This walk-through follows a 93-residue minibinder, a small helical protein, set against a BLUF domain-containing protein from Olivibacter. BLUF domains are flavin-binding modules that sense blue light. No protein described here was made or tested: the structures are computed models, and every effect on binding is a prediction.

Target sequence: MKEETYQLIYTSQATSLLSVDQLRKIDQKATFYNPIHDITGILLYAEGLFSSKLQGRFLGVLEGSFEALEKLARIIQKDGRHFNLVVLYMGLREHRDYIRWRLGYRKKENKNDIISLDEFFDIDLLFAENDLEKEQYLSQFIYFENYGNSMSGA

Starting binder sequence: DIFELLRAYFKMDKKEKQEFAKKVVKEIEKTNDISMYYILIAFVSDGKVSKKNEKYYKELEKVLEKRVEKTGDPNAFFALLLVRRALRLLKKR

Predicted starting complex, target first:
């Protein structure tokens, strides 16, 4: 039987503004877990104003089998570091958009770097296939160097 | 449970998916819970979205626009982005 690849897109609100160390721990666990279960994708975390309220927000893409994504999504839903998880999309894909999994983040800074989250997240650019505008959008985030199982980022 | 709905949705034929889209629009109007399942289900098939459902997507857009304006709910905002993406995909056809 041919193995099918699904893509799941979700959003959620962080329960508090997460530190870089907390974000690093999320990245480390996912970088260990996701390859074992053949899950790829990207997770974005940004801090900013939504309707004049400062918050941290996740926007994530997961790719894999239905069963792997369901299992991971139920784990993510129970994670106390966020709430109000909403699945925005799930569907079959002919090809994966991501070759691995990454976490990108953008923290609020104390100076002039408080963004508007409703202007900052662009779902068309985030989930579009490979184009220049997507890469420019994704370059606004900071990514952890990936230590994975291979230490390949050194 | 969203994943039980997704399993059922993937088994639906084209007519059943259209009837489901109508239910999603009505559920949004009836409840303030814009949780994951009905917005997701409305747009799970955006690559196979029927032109017949365009008016329901436009109704959903209006409801979500009002909720974003009145409440500032980020989940309503991201659902609105997905609705607008579906409408753009219909125009490209």
């Amino acid at each position: 039987m041919k193995e099918e690849t699904y893509q799941l897109i979700y959003t959620s609100q962080a329960t508090s503004l997460l530190s870089v160390d907390q974000l690093r721990k999320i990245d480390q666990k996912a970088t260990f877990y996701n390859p074992i279960h053949d899950i790829t994708g990207i997770l974005l975390y940004a801090e900013g104003l939504f309707s004049s309220k400062l918050q941290g927000r996740f926007l994530g893409v997961l790719e894999g089998s239905f069963e792997a994504l369901e299992k991971l999504a139920r784990i993510i839903q129970k994670d106390g570091r966020h709430f109000n998880l909403v699945v925005l999309y799930m569907g079959l894909r002919e090809h994966r958009d991501y070759i691995r999994w990454r976490l990108g983040y953008r923290k609020k800074e104390n100076k002039n770097d408080i963004i508007s989250l409703d202007e900052f997240f662009d779902i068309d650019l985030l989930f579009a296939e490979n184009d220049l505008e997507k890469e420019q959008y994704l370059s606004q985030f900071i990514y952890f160097e990936n230590y994975g199982n291979s230490m390949s980022g050194a | 449970d969203i994943f039980e709905l997704l399993r059922a949705y993937f088994k639906m034929d084209k007519k059943e998916k259209q009837e489901f889209a109508k239910k999603v629009v009505k559920e949004i109007e009836k409840t303030n819970d814009i949780s994951m399942y009905y917005i997701l289900i409305a747009f799970v098939s955006d690559g196979k979205v029927s032109k017949k459902n365009e008016k329901y997507y436009k109704e959903l857009e209006k409801v979500l626009e009002k909720r974003v304006e009145k409440t500032g709910d980020p989940n309503a905002f991201f659902a609105l982005l997905l609705v607008r993406r579906a409408l753009r995909l219909l125009k490209k056809r």

The starting design sat on a mixed surface of the target, made of strand residues running from Val86 to Leu92, with Tyr6 and Leu8 nearby, and helix residues on either side in sequence. Two binder helices did most of the work. On helix 1, Phe3, Leu6, Arg7 and Phe10 covered target residues such as Phe66 and Met90, and Arg7 also formed a salt bridge with the target's Glu70. On helix 5, Phe77, Phe78, Leu81 and Leu82 supplied greasy contacts, while Arg85 and Arg88 paired with the target's Asp124. Binder Asp1 formed a salt bridge with the target's Arg74.

## Variant 1: F78A and L81K

This variant carried two helix 5 substitutions, F78A and L81K. Computed binding went up, and both were carried forward.

Phe78 had packed against the target's Thr11, Arg57, Leu59, Leu88 and Phe121; Ala78 kept only Leu88. Leu81 had touched the target's Ile123, whereas Lys81 had no steady partner. The binder also shifted its pose, and Pro74 now met the target's Val86. Losing contacts while gaining predicted binding suggests that the bulky Phe78 had held the binder in a less favorable placement, but the two substitutions cannot be separated.

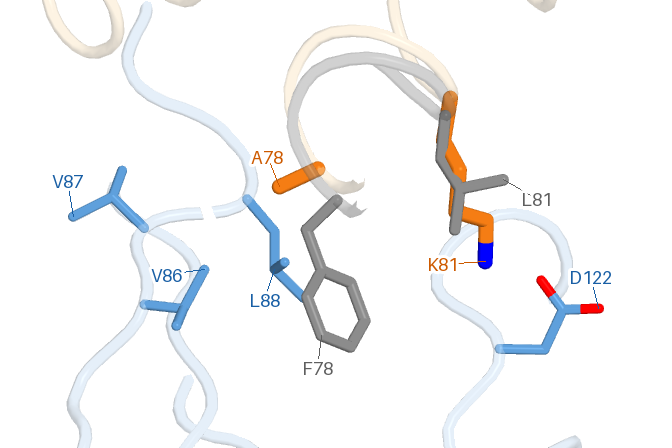
F78A and L81K, with the old binder laid onto the new pose: old side chains gray, new ones orange, and the target's Val86, Val87, Leu88 and Asp122 blue. Each close-up shows one of several predicted models, with close polar atoms joined by dashes; a bond that most other predictions lack is treated as absent in the text.

## Variant 2: E29K

E29K reversed a charge on helix 2. It was predicted to impair binding, so the working design kept Glu29.

Neither Glu29 nor Lys29 had a steady contact with the target, and no other contact changed. The contacts therefore leave this result unexplained.

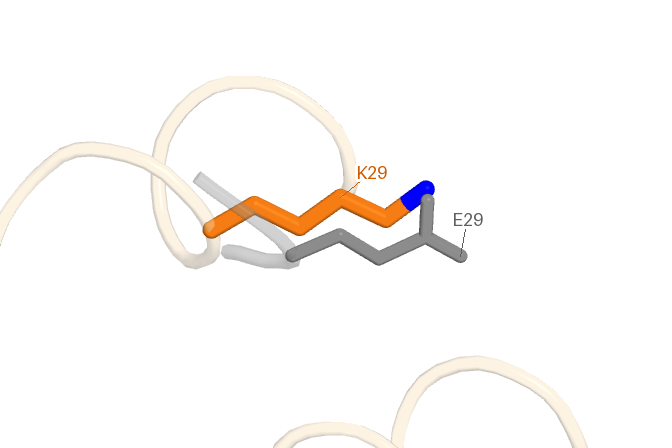
E29K on helix 2, where no target residue is close enough to be drawn.

## Variant 3: Y38H

On helix 3, Y38H exchanged one aromatic ring for a smaller, more polar one. Computed binding went down, and Tyr38 stayed.

Tyr38 had packed on the target's Val87, and His38 made no steady contact there. A likely reason is that the smaller, more polar ring was a poorer partner for a greasy valine.

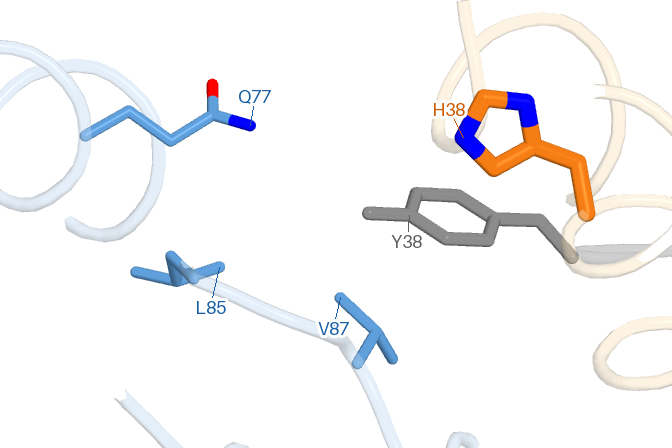
Y38H, with the target's Gln77, Leu85 and Val87.

## Variant 4: R7Y

R7Y replaced a charged side chain on helix 1 with an aromatic one. The predicted loss of binding was large, and the working design retained Arg7.

Arg7 had done two jobs, packing on the target's Phe66 and forming a salt bridge with its Glu70. Tyr7 still packed on Phe66 but, having no positive charge, could not replace the salt bridge. That loss probably explains much of the drop. Farther away, Leu82 gained the target's Leu88 while Pro74 lost Val86.

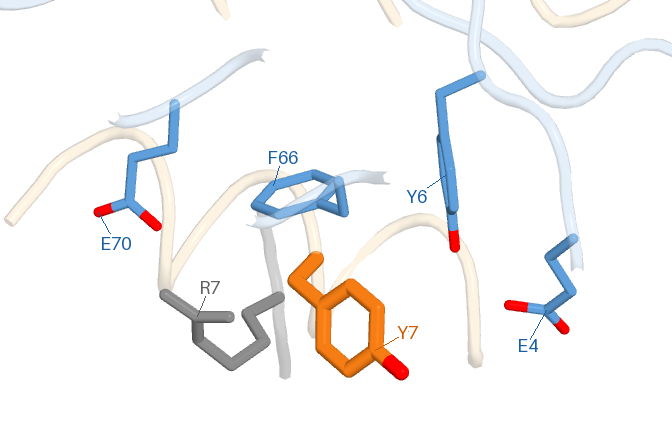
R7Y, with the target's Glu4, Tyr6, Phe66 and Glu70.

## Variant 5: Y38W

Y38W returned to helix 3, this time with a larger aromatic side chain. Computed binding went up, and Trp38 joined the working design.

Trp38 kept the packing on the target's Val87 that Tyr38 had made. Nearby on the same helix, the Ser45 side chain gained a hydrogen bond to the backbone of the target's Met90, along with packing on that residue. The broad, largely nonpolar ring of tryptophan plausibly suits Val87 well, and the new Ser45 contacts may have contributed too.

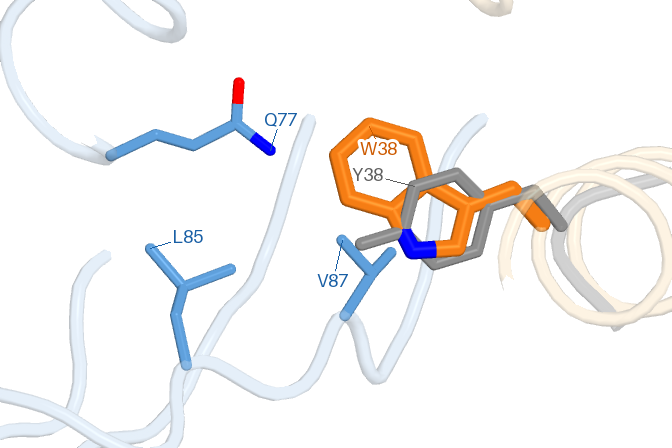
Y38W, with the target's Gln77, Leu85 and Val87.

## Variant 6: K15E and A78Y

Here K15E on helix 2 was combined with A78Y on helix 5, which put a large aromatic residue back at position 78. Predicted binding fell sharply, and neither substitution was kept.

Position 15 touched nothing on the target before or after. Ala78 had brushed only lightly against Val86, Val87 and Leu88, while Tyr78 packed on the target's Thr11, Phe50 and Leu88. Yet the pose shifted, and Ser45 lost its hydrogen bonds to Tyr89 and Met90. The bulk of Tyr78 may have pushed helix 3 out of its better placement, although K15E could also have played a part.

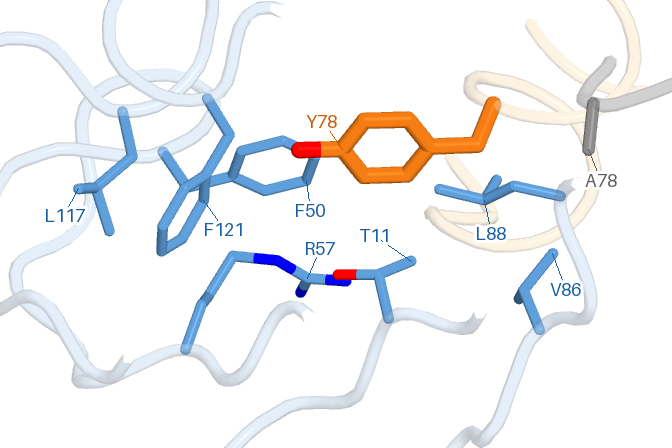
A78Y, with the target's Thr11, Phe50, Arg57, Val86, Leu88, Leu117 and Phe121.

## Variant 7: F3W

F3W enlarged an aromatic side chain near the start of helix 1. It was predicted to improve binding, and Trp3 was carried forward.

Phe3 had packed on the target's Glu70, Ala73 and Arg74. Trp3 kept all three, added Phe66 and Met90, and formed a hydrogen bond to the target's Gln77. Tryptophan offers both a larger ring surface and a polar N–H group, which phenylalanine lacks, and this fits the wider set of contacts.

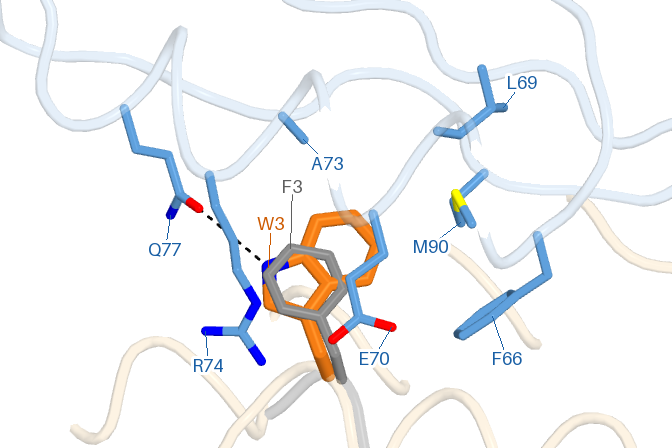
F3W, with the target's Phe66, Leu69, Glu70, Ala73, Arg74, Gln77 and Met90.

## Variant 8: I41S

I41S put a small polar residue in place of a greasy one on helix 3. Computed binding went down by a large margin, so Ile41 remained.

Ile41 had packed on the target's Val87 and Tyr89. Ser41 still touched Val87 and even bonded to its backbone, but it lost Tyr89, and Ser45 lost its contacts with Tyr89's backbone and with Met90. The new hydrogen bond apparently did not make up for the lost nonpolar surface.

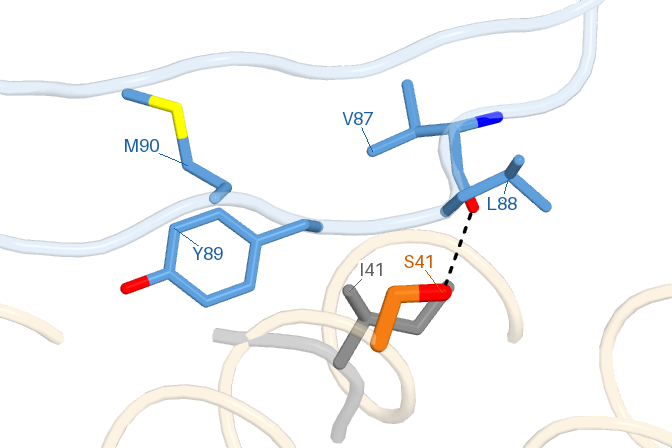
I41S, with the target's Val87, Leu88, Tyr89 and Met90.

## Variant 9: I41L and L82I

This variant paired I41L on helix 3 with L82I on helix 5, both exchanges between greasy residues of equal size. Even so, predicted binding dropped heavily, and the working design was left unchanged.

Leu41 made only faint contact with the target's Val87 and Leu88, in place of Ile41's firmer packing on Val87 and Tyr89. Ile82, by contrast, packed better than Leu82 had, reaching Leu88 and Ile123. Ser45 lost its side-chain hydrogen bond to Met90's backbone. Side-chain shape at position 41 may matter as well as greasiness, but the pair was not separated.

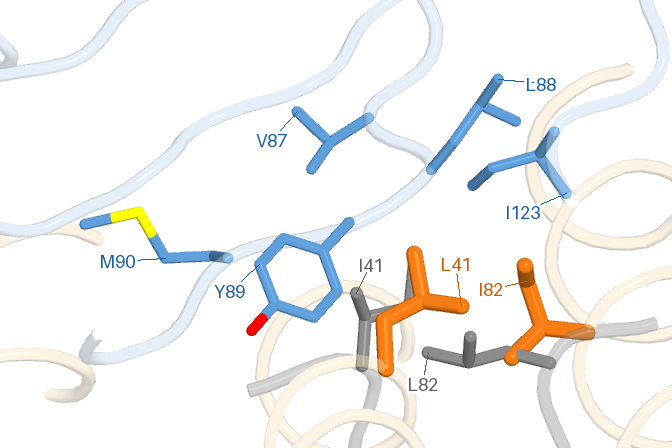
I41L and L82I, with the target's Val87, Leu88, Tyr89, Met90 and Ile123.

## Variant 10: L6F

L6F introduced a larger, aromatic side chain in the middle of helix 1's contact face. It was predicted to impair binding severely, and Leu6 was retained.

Leu6 had packed on the target's Phe66; Phe6 covered both Phe66 and Met90. At the same time, Trp3 lost its hydrogen bond to Gln77. One reading is that the added bulk disturbed its neighbor, so that more local packing did not mean a better fit overall.

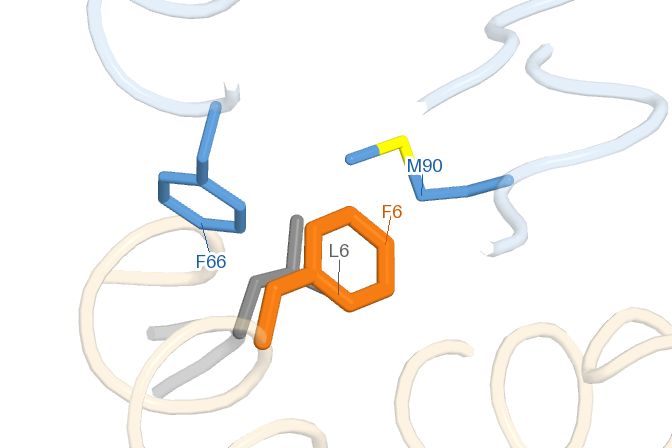
L6F, with the target's Phe66 and Met90.

## Variant 11: S45R

S45R replaced a small side chain on helix 3 with a long, charged one. The computed loss was again large, and Ser45 stayed in place.

Ser45 had packed on the target's Tyr89 and Met90, with its backbone bonded to Tyr89 and its side chain to Met90's backbone. Arg45 packed on Tyr89 and Phe127 but kept neither hydrogen bond. Trp3 also lost Gln77, and Arg85 lost Phe127. Arginine was probably too large to preserve the close fit that serine had allowed.

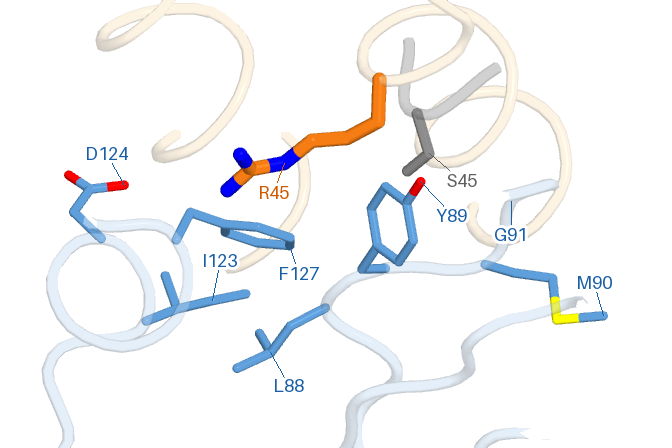
S45R, with the target's Leu88, Tyr89, Met90, Gly91, Ile123, Asp124 and Phe127.

## Variant 12: R85E

On helix 5, R85E turned a positive charge into a negative one. Computed binding went down, and Arg85 was kept.

Arg85 had formed a salt bridge with the target's Asp124 and packed on Phe127. Glu85 had no steady contact, and neighboring Arg88 lost its own salt bridge with Asp124. Like charges repel, so an acid facing Asp124 is a reasonable explanation.

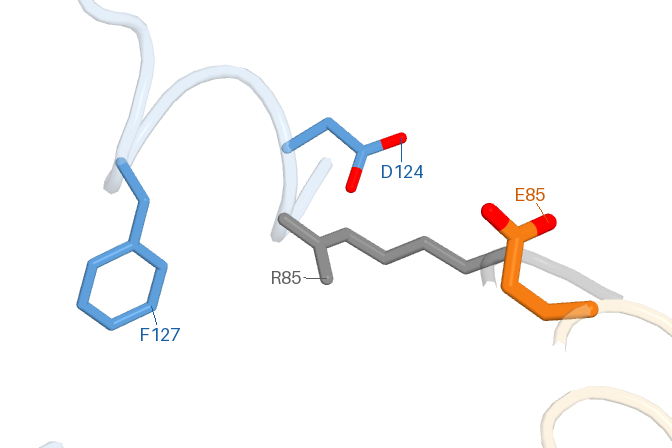
R85E, with the target's Asp124 and Phe127.

## Variant 13: L6Y and I41L

L6Y on helix 1 was tried together with I41L on helix 3. Predicted binding fell steeply, and both positions kept their earlier residues.

Tyr6 packed on the target's Phe66 and Met90, more than Leu6 had managed, but Leu41 lost steady contact altogether. Trp3's bond to Gln77 disappeared, as did Ser45's backbone bond to Tyr89. The lost contacts fit the decline, though they do not show which substitution mattered more.

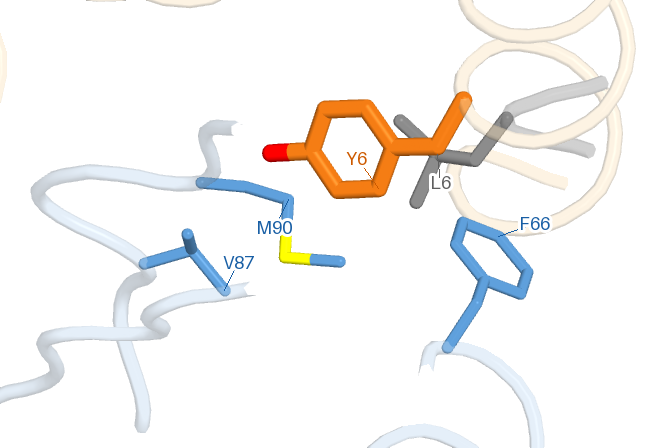
L6Y, with the target's Phe66, Val87 and Met90.

## Variant 14: W38E

W38E placed an acid where helix 3 carried its tryptophan. It was predicted to weaken binding greatly, so Trp38 stayed.

Glu38 still touched the target's Val87, but a charged side chain is a poor match for a greasy one. Trp3 lost its hydrogen bond to Gln77, and Ser45 lost both of its hydrogen bonds.

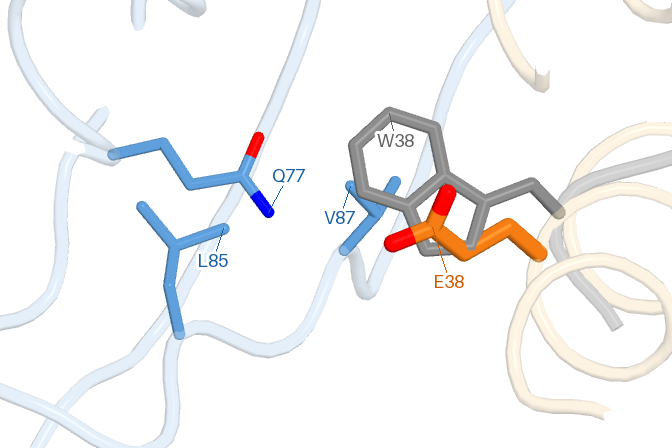
W38E, with the target's Gln77, Leu85 and Val87.

## Variant 15: I2A and L60Y

The substitutions here were I2A on helix 1 and L60Y on helix 4. Computed binding went up, and both entered the working design.

Neither position had a steady contact with the target before or after. The interface therefore does not explain the gain, nor does it show which substitution was responsible.

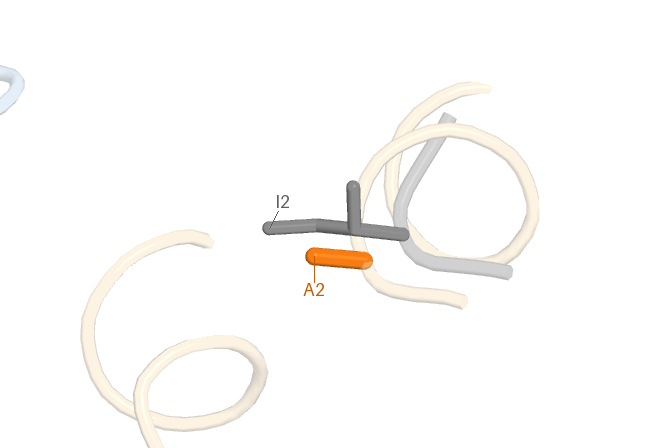
I2A on helix 1, where no target residue is close enough to be drawn.

## The final design

The last working design was also the best overall, with predicted binding far better than the start. It carried I2A, F3W, Y38W, L60Y, F78A and L81K.

Final binder sequence: DAWELLRAYFKMDKKEKQEFAKKVVKEIEKTNDISMYWILIAFVSDGKVSKKNEKYYKEYEKVLEKRVEKTGDPNAFAALKLVRRALRLLKKR

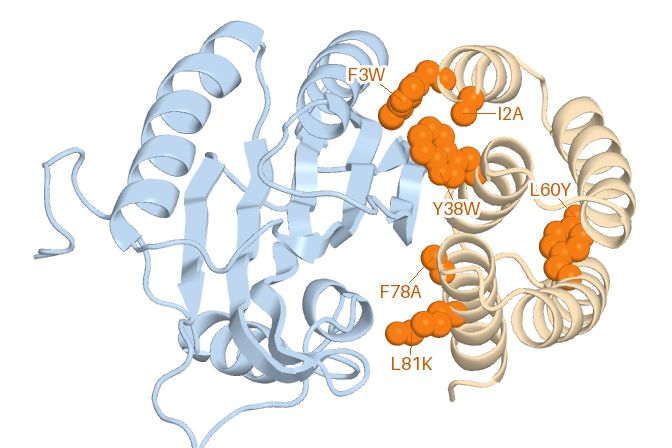
The whole final complex, with the target pale blue, the binder pale orange, and the side chains that differ from the start shown as orange spheres.

## What this target wants from a binder

The predictions favor a greasy helix 1 face with charge at its edge. Tryptophan suited position 3, meeting the target's Phe66, Ala73 and Gln77, and leucine was preferred at position 6, where larger aromatic residues accompanied losses. Position 7 favored arginine, which can both cover Phe66 and pair with Glu70. Phe10, never varied, packed on Tyr6, Phe66, Met90 and Gly91.

On helix 3, the predictions favor a large aromatic residue at position 38, against Val87, with tryptophan ahead of tyrosine and histidine or glutamate best avoided. Isoleucine was favored at 41; serine fared badly alone, while leucine was tried only in combination. A small serine at 45 suited the backbone of Tyr89 and Met90, where arginine did not.

On helix 5, a positive charge at position 85 suited Asp124, and Arg88 paired with the same residue. At position 78, alanine was favored over large aromatic residues, though only in paired tests. The broader lesson is to avoid adding bulk for its own sake, since several variants gained a local contact yet lost predicted binding overall.